Target, a peptidyl-prolyl cis-trans isomerase from Diacronema lutheri: MGSSFKVEMLVQIDEATQVPLILEVHPEWAPRGAARFRELVEAGYYDGCRFHRVVPNFMAQVGICGDPTLYAQWSSKRIEDDEPEQTNARGTVTFATSGPNARTCQVFFNLADNAFLDSQGFAPFAVVLGGGMADVVERIYDGYGEGAPKGRGPEQGRIKAEGDAYLASFPRLSYIAHAKALAA

Starting binder, a nanobody: QVQLQESGGGLVQAGGSLRLSCAASGNTFSNYDMGWYRQAPGKERELVASILSEGNTYYADSVKGRFTISRDNAKNTVYLQMNSLKPEDTAVYYCAAIHILRSFYSSWTVDDYDYWGQGTQVTVSS

Here is the predicted structure of the unmutated complex.
Amino acid sequence: MGSSFKVEMLVQIDEATQVPLILEVHPEWAPRGAARFRELVEAGYYDGCRFHRVVPNFMAQVGICGDPTLYAQWSSKRIEDDEPEQTNARGTVTFATSGPNARTCQVFFNLADNAFLDSQGFAPFAVVLGGGMADVVERIYDGYGEGAPKGRGPEQGRIKAEGDAYLASFPRLSYIAHAKALAA
Amino acid sequence: QVQLQESGGGLVQAGGSLRLSCAASGNTFSNYDMGWYRQAPGKERELVASILSEGNTYYADSVKGRFTISRDNAKNTVYLQMNSLKPEDTAVYYCAAIHILRSFYSSWTVDDYDYWGQGTQVTVSS
């Protein structure tokens, strides 16, 4: 279990606006999630990933990349669950999952205090530093909202299968331009 | 395990209103996103409205402005207020529930919902 480290995400909010977001990753909170996140960042996996599911007053989700082959490679690599050591408070970052031991590559930013997720096995591994919630995360484009068919945003299955070709229909989506681990 | 029971359907003239209720029993209601779907004869089941566990709502274009979805977690009940009803709203209406964990990864089709009610008929005469 390593010490905490920082990740910089350059977030492209819209065509004109790119803003740096600093995360502090805490392996002691969720060692398996923190290690996978570092692996994904160092592989460049998040570069170009759109925030495809942004539900106001809930969370902003990212991590289905625009290359279906690359997504299939990472989404086949499940990690075992971490025990939640931190609450899903506003400003924390947590892996999305579809059940026990099913975390792979998607993460979400808590936009509100979502403590009800704690009992569901969602284990935060990072936190947004400084003013990043107001300066960046709350500015992520949320006009499409929840994904189809429940909402009007991109359908996750079509992102997985069609990637960038499908996402071209959602030109307003904010995305991660680049992510990197910062030197200690 | 969750069990869902719809009520409030019936026959109504065009322009009228109905309020559908869906009572949930069993597991914690607050851990589920809820939706109303409908199926007209010869058509596929389609989304009418959804309400997430945290309260956000979404509507099909065909019902937006006429229908309102709401939930009461204390009563384990979701409601669909249907105003300005049209003959094309005629269908069997189904209540559905999906666990919030599943919604993070699933493509949300009718096959992704964990629980469905038995349905209630709504008939709108011209």

The site centres on the target's strand residues Phe58, Met59, Gln61 and Phe108, bordered by helices and by loops carrying Ala96 to Ser98, Gln120, Phe122 and Lys150. The binder reaches it mainly through CDR2 and CDR3. Numbering is sequential along each chain, not by an antibody scheme.

All structures and binding effects here are computed predictions, not laboratory measurements. Each mutant is built from and compared with the reference, the best design so far.

## Mutant 1: G55R

The binder's Gly55, in CDR2, has no lasting contact with the target. How does G55R rate as a modification to predicted binding?

Result: Most likely beneficial, by a large margin, and this becomes the reference. Arg55 only grazes the target's Ala112, while the binder's Leu52 shifts from the target's Val55 onto Phe58 and Phe116. So light a touch hardly explains the gain, which may come from CDR2 settling differently.

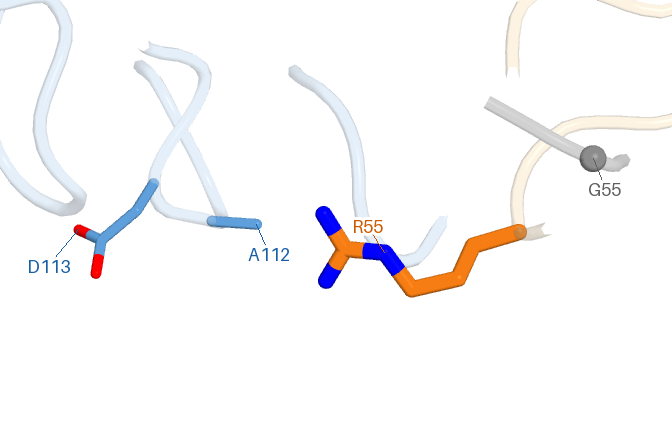
G55R near the target's Ala112 and Asp113, with the old side chain gray, the new one orange and target residues blue. Dashes in these pictures mark polar contacts in a single prediction; the text counts only contacts that most of the models share.

## Mutant 2: N31I, F104L, S106I

The binder's Asn31 rests against the target's Gln120, and Ser106 brushes Gln156. Its Phe104 sits among the target's Phe58, Met59, Ala96, Phe108 and Phe122, with backbone hydrogen bonds to Gln61 and Gln156. Do N31I, F104L and S106I predict a stronger binder, a weaker one or no change?

Result: A much weaker predicted binder, which the model cannot place reliably. Losing the ring from that hydrophobic pocket is a plausible cause, but the substitutions are not separated here.

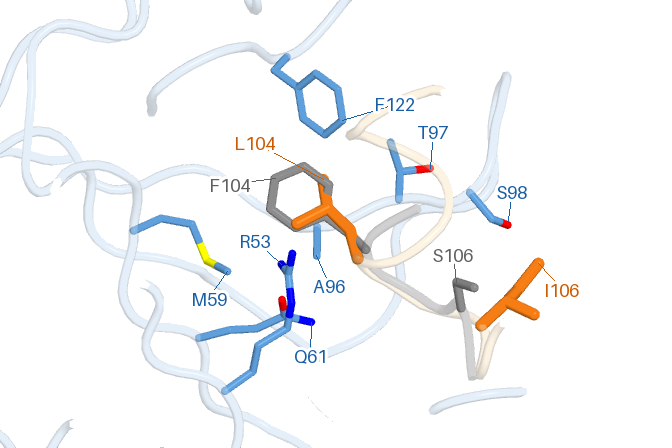
F104L and S106I, with the target's Met59, Gln61, Ala96 and Phe122.

## Mutant 3: L101P

The binder's Leu101, in CDR3, lies against the target's Thr97, Gln120 and Phe122. How does predicted affinity change with L101P?

Result: Predicted affinity rises sharply, and the substitution is kept. Pro101 retains those partners and adds Ser98, while the binder's Tyr58 gains contact with the target's Pro149. Proline restricts the backbone, so it may hold CDR3 in a shape that fits.

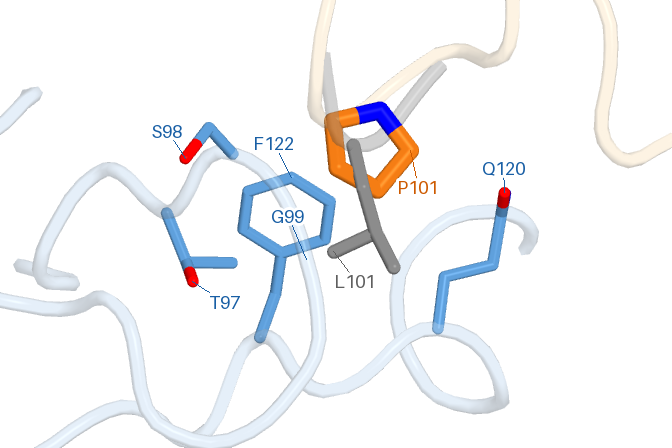
L101P beside the target's Thr97, Ser98, Gln120 and Phe122.

## Mutant 4: I100T

The binder's Ile100, also in CDR3, leans on the target's Phe116 and Gln120. What effect is I100T expected to have on binding?

Result: Strongly unfavourable in the prediction. Thr100 loses Phe116 and only skims the target's Leu117, Gln120 and Phe122. The binder's Tyr58 and Trp108 also lose hydrogen bonds. A smaller, more polar side chain probably covers this hydrophobic patch poorly.

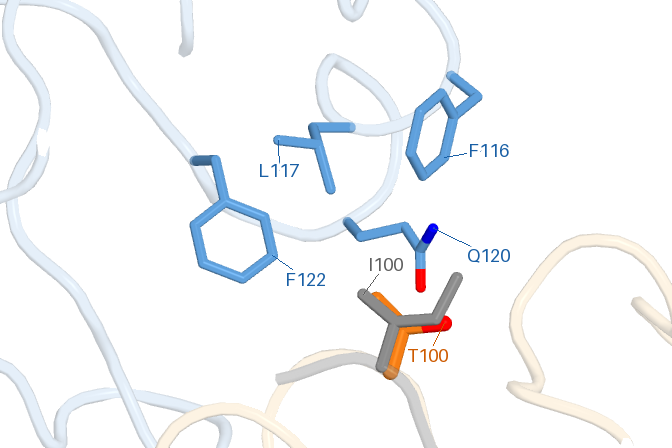
I100T among the target's Phe116, Leu117, Gln120 and Phe122.

## Mutant 5: Y58A, R102K, F104D

The binder's Tyr58 lies along the target's Pro149 and Lys150, hydrogen bonding to the Pro149 backbone. Its Arg102 grazes the target's Thr97 and Ser98, and Phe104 fills the pocket. How do Y58A, R102K and F104D rate together?

Result: Most likely very harmful to predicted binding, and no credible arrangement of the complex emerges. Burying aspartate's charge among hydrophobic residues should be costly, although removing the tyrosine ring could also matter.

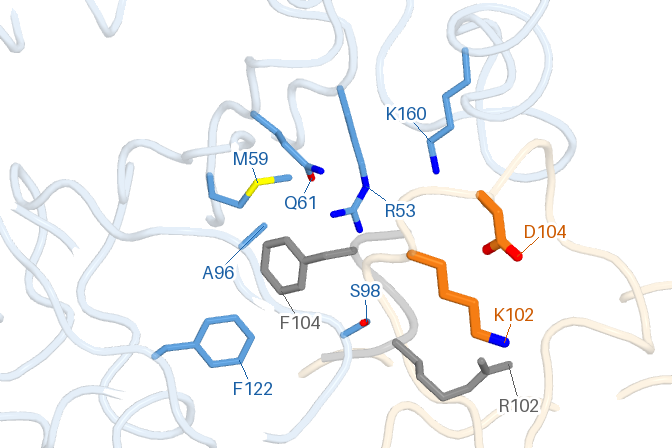
F104D and R102K laid onto the earlier design's pose, near the target's Met59, Gln61, Ser98 and Phe122.

## Mutant 6: N56I, Y105F, W108G

The binder's Asn56 lightly meets the target's Pro56, Asn57 and Phe58. Its Tyr105 covers the target's Ala96, Thr97, Ser98 and Gln106, while Trp108 contacts Lys150 and hydrogen bonds to Glu146. Are N56I, Y105F and W108G expected to make it stronger, weaker or no different?

Result: A stronger predicted binder, and all three carry forward. Ile56 settles against the target's Phe58 and Phe116, Phe105 keeps Ala96 to Ser98, and Gly108 makes only faint contact. The binder's Ser107 now meets the target's Gly147 and hydrogen bonds to the Ala148 backbone. Better hydrophobic packing and a repositioned loop may both help, but no single substitution can be credited.

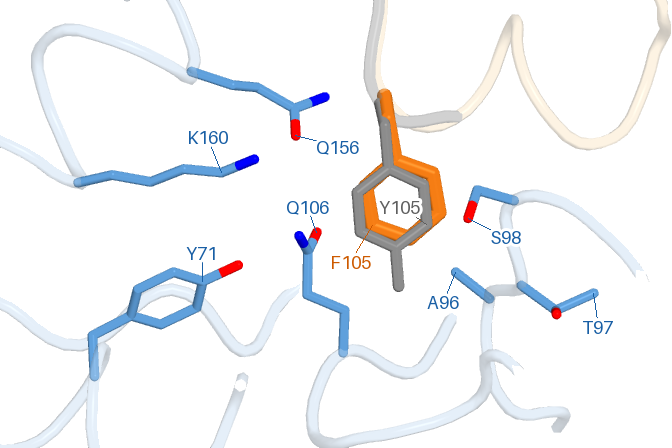
Y105F beside the target's Ala96, Thr97, Ser98 and Gln106.

## Mutant 7: L52Y

The binder's Leu52, in CDR2, nestles against the target's Phe58 and Phe116. What happens to predicted affinity with L52Y?

Result: Predicted affinity falls. Tyr52 keeps both partners and adds a hydrogen bond to the target's Arg53, so the contacts do not explain the loss. The rigid, bulkier ring may fit less comfortably.

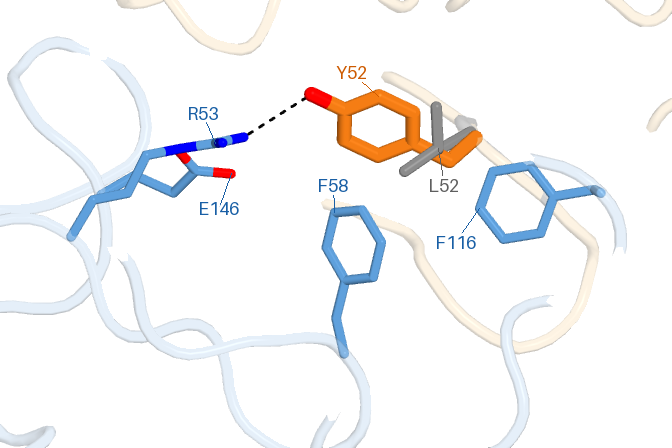
L52Y with the target's Arg53, Phe58 and Phe116.

## Mutant 8: L52V, R102L, S103W

The binder's Leu52 contacts the target's Phe58 and Phe116, while its Arg102 brushes Thr97 and Ser98 and its Ser103 brushes Arg53. How are L52V, R102L and S103W expected to affect binding?

Result: Very unfavourably, by prediction. Val52 keeps its partners, Leu102 rests on the target's Ser98, and Trp103 presses against Arg53, Phe58 and Met59. The binder's Phe104 loses the target's Phe58, suggesting that tryptophan crowds the pocket, though the other substitutions may contribute.

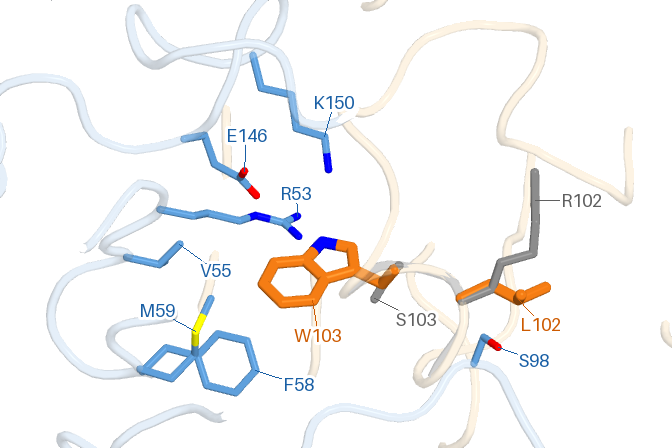
S103W and R102L near the target's Arg53, Phe58, Met59 and Ser98.

## Mutant 9: R55K, P101Y, S106E

In the present reference, the binder's Arg55 hydrogen bonds to the target's Asn114 and the backbones of Asn57 and Asp113. Its Pro101 lies against the target's Thr97, Ser98 and Phe122, and Ser106 grazes Gln156. How do R55K, P101Y and S106E rate?

Result: Most likely very harmful to predicted binding. Lys55 loses those hydrogen bonds and Glu106 stays clear of the target. Tyr101 gains contacts, but the binder's Phe104 slips from the target's Phe58 and Leu117. Losing arginine's branched hydrogen bonding or proline's stiffness could each be responsible.

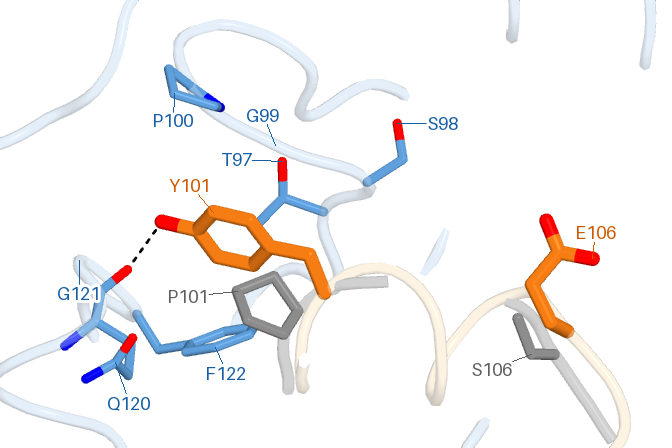
P101Y and S106E, with the target's Thr97 to Pro100, Gln120 and Phe122.

## Mutant 10: F104L

The binder's Phe104 is enclosed by the target's Phe58, Met59, Ala96, Phe108, Leu117 and Phe122, with backbone bonds to Gln61 and Gln156. Does F104L alone predict a stronger binder, a weaker one or no change?

Result: A much weaker predicted binder. Of those partners Leu104 keeps only Phe58 and Phe122, and its backbone bonds to the target's Arg53 instead. Hydrophobicity alone seems insufficient without the ring's size and shape. This substitution could by itself account for the decline in mutant 2.

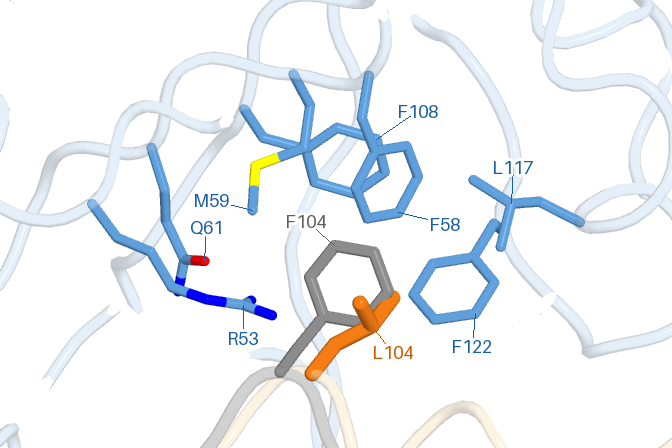
F104L among the target's Arg53, Phe58, Met59, Phe108 and Phe122.

## Mutant 11: L52M

The binder's Leu52 still rests on the target's Phe58 and Phe116. How does predicted affinity respond to L52M?

Result: Predicted affinity holds about steady, and the reference stays. Met52 meets the same rings. Flexible and close to leucine in size, it probably adapts where tyrosine does not.

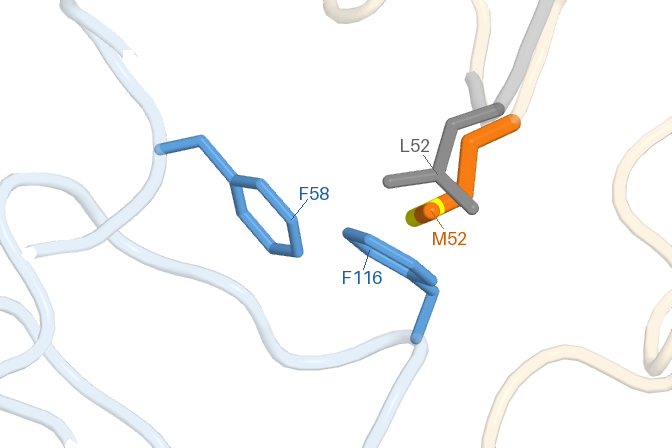
L52M against the target's Phe58 and Phe116.

## Mutant 12: F105A

The binder's Phe105, in CDR3, lies across the target's Ala96, Thr97 and Ser98. What is the expected effect of F105A?

Result: Unfavourable, as predicted binding suffers. Ala105 only grazes the target's Ser98, Gln156 and Lys160, and the binder's Leu47 and Ser107 lose packing against Pro149 and Gly147, respectively. A methyl group is probably too small to replace the ring.

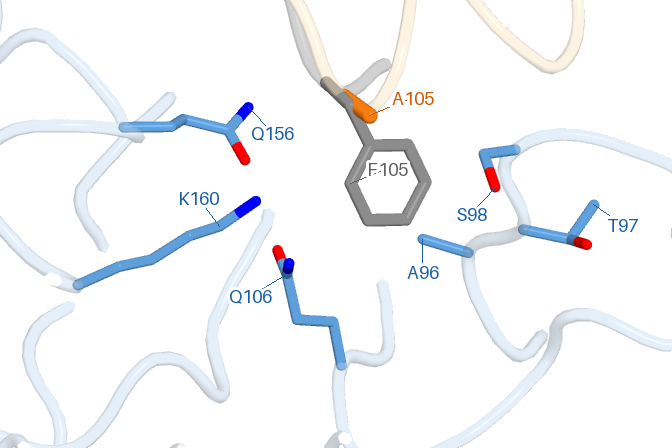
F105A near the target's Ala96 to Ser98, Gln156 and Lys160.

## Mutant 13: S30A

The binder's Ser30, in CDR1, just reaches the target's Gln120. How does S30A rate?

Result: Most likely neutral for predicted binding, and it is not kept. Ala30 makes the same faint contact, so the hydroxyl appears dispensable.

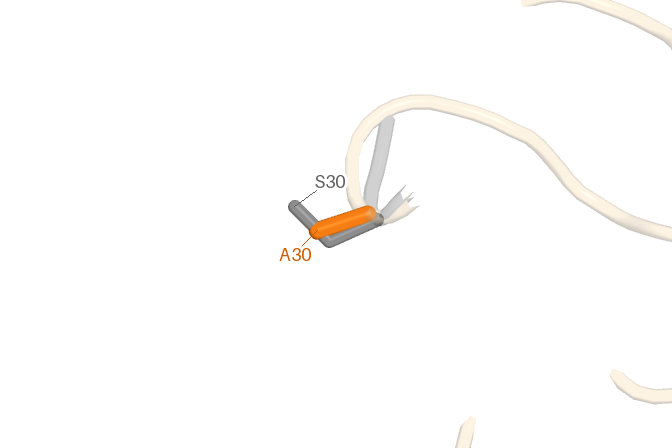
S30A, with no target residue close enough to be drawn.

## Mutant 14: T109G

The binder's Thr109, in CDR3, skims the target's Ala148 and Pro149. Does T109G predict a stronger binder, a weaker one or no change?

Result: Essentially no predicted change, so the reference stands. Gly109 still brushes Pro149, and the lost side chain presumably contributes little at this edge.

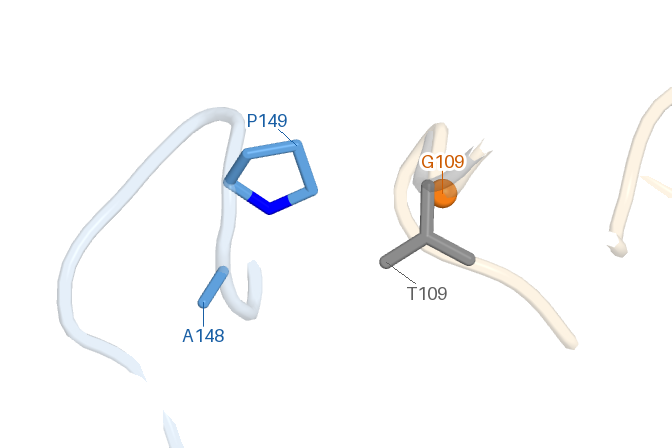
T109G beside the target's Ala148 and Pro149.

## Mutant 15: R102K, S107G, Y113R

The binder's Ser107 sits against the target's Gly147 and hydrogen bonds to the Ala148 backbone. Its Arg102 grazes the target's Thr97 and Ser98, and its Tyr113 grazes Lys150. Where does predicted affinity go with R102K, S107G and Y113R?

Result: Predicted affinity falls. Gly107 loses the hydrogen bond, Lys102 only brushes the target's Ser98, and Arg113 makes no lasting contact. The binder's Phe104 also loses the target's Ala96. Removing the serine may loosen CDR3, but its role is not isolated.

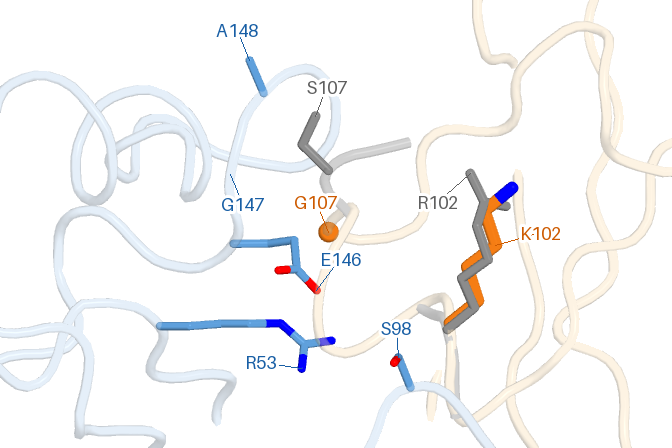
S107G and R102K near the target's Ser98, Glu146, Gly147 and Ala148.

## Mutant 16: S106Y

The binder's Ser106, in CDR3, lightly meets the target's Gln156. How is S106Y expected to affect binding?

Result: Neutral, with predicted binding about the same, and it is not kept. Tyr106 finds no consistent partner, so it probably points away from the interface.

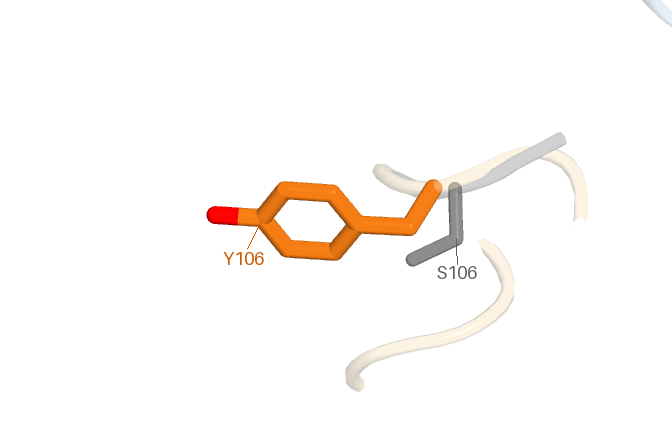
S106Y, with no target residue near enough to be drawn.

## What this target wants

The best design overall is mutant 6, carrying G55R, N56I, L101P, Y105F and W108G. It is predicted to bind far better than the start, with a confidently modelled interface.

Final sequence: QVQLQESGGGLVQAGGSLRLSCAASGNTFSNYDMGWYRQAPGKERELVASILSERITYYADSVKGRFTISRDNAKNTVYLQMNSLKPEDTAVYYCAAIHIPRSFFSSGTVDDYDYWGQGTQVTVSS

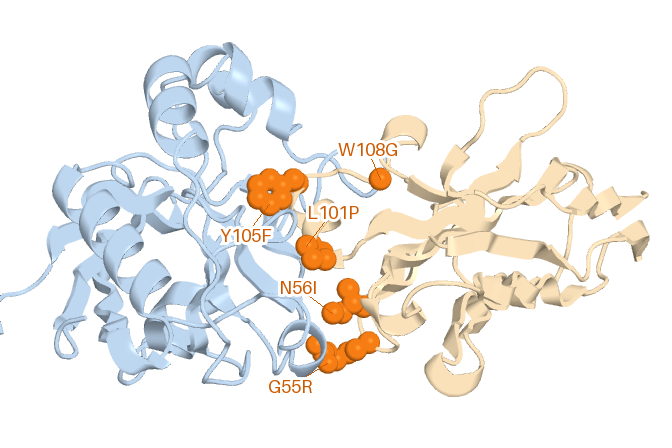
The whole final complex, with the target pale blue, the binder pale orange and side chains that differ from the start as orange spheres.

The predictions favor a CDR3 anchored by Phe104 in the target's hydrophobic pocket, with an aromatic ring at binder position 105 over the target's Ala96 to Ser98. Alongside, they favor proline at 101 and hydrophobic isoleucine at 100.

In CDR2 they favor arginine at 55, within hydrogen-bonding reach of the target's Asn57, Asp113 and Asn114, and leucine or methionine at 52 against Phe58 and Phe116. The binder's Ile56 shares that patch, while its Asp33, Ser50, Tyr58 and Ser107 hold the target's Gly147 to Lys150 loop, although none of these is tested alone.

The predictions argue against shrinking the rings at binder positions 104 and 105, or placing threonine at 100 or tyrosine at 52. Charge at 104 and bulk at 103 are suspect, but only from combined substitutions. Single substitutions at the peripheral positions 30, 106 and 109 change little, and extra contacts do not by themselves improve predicted binding.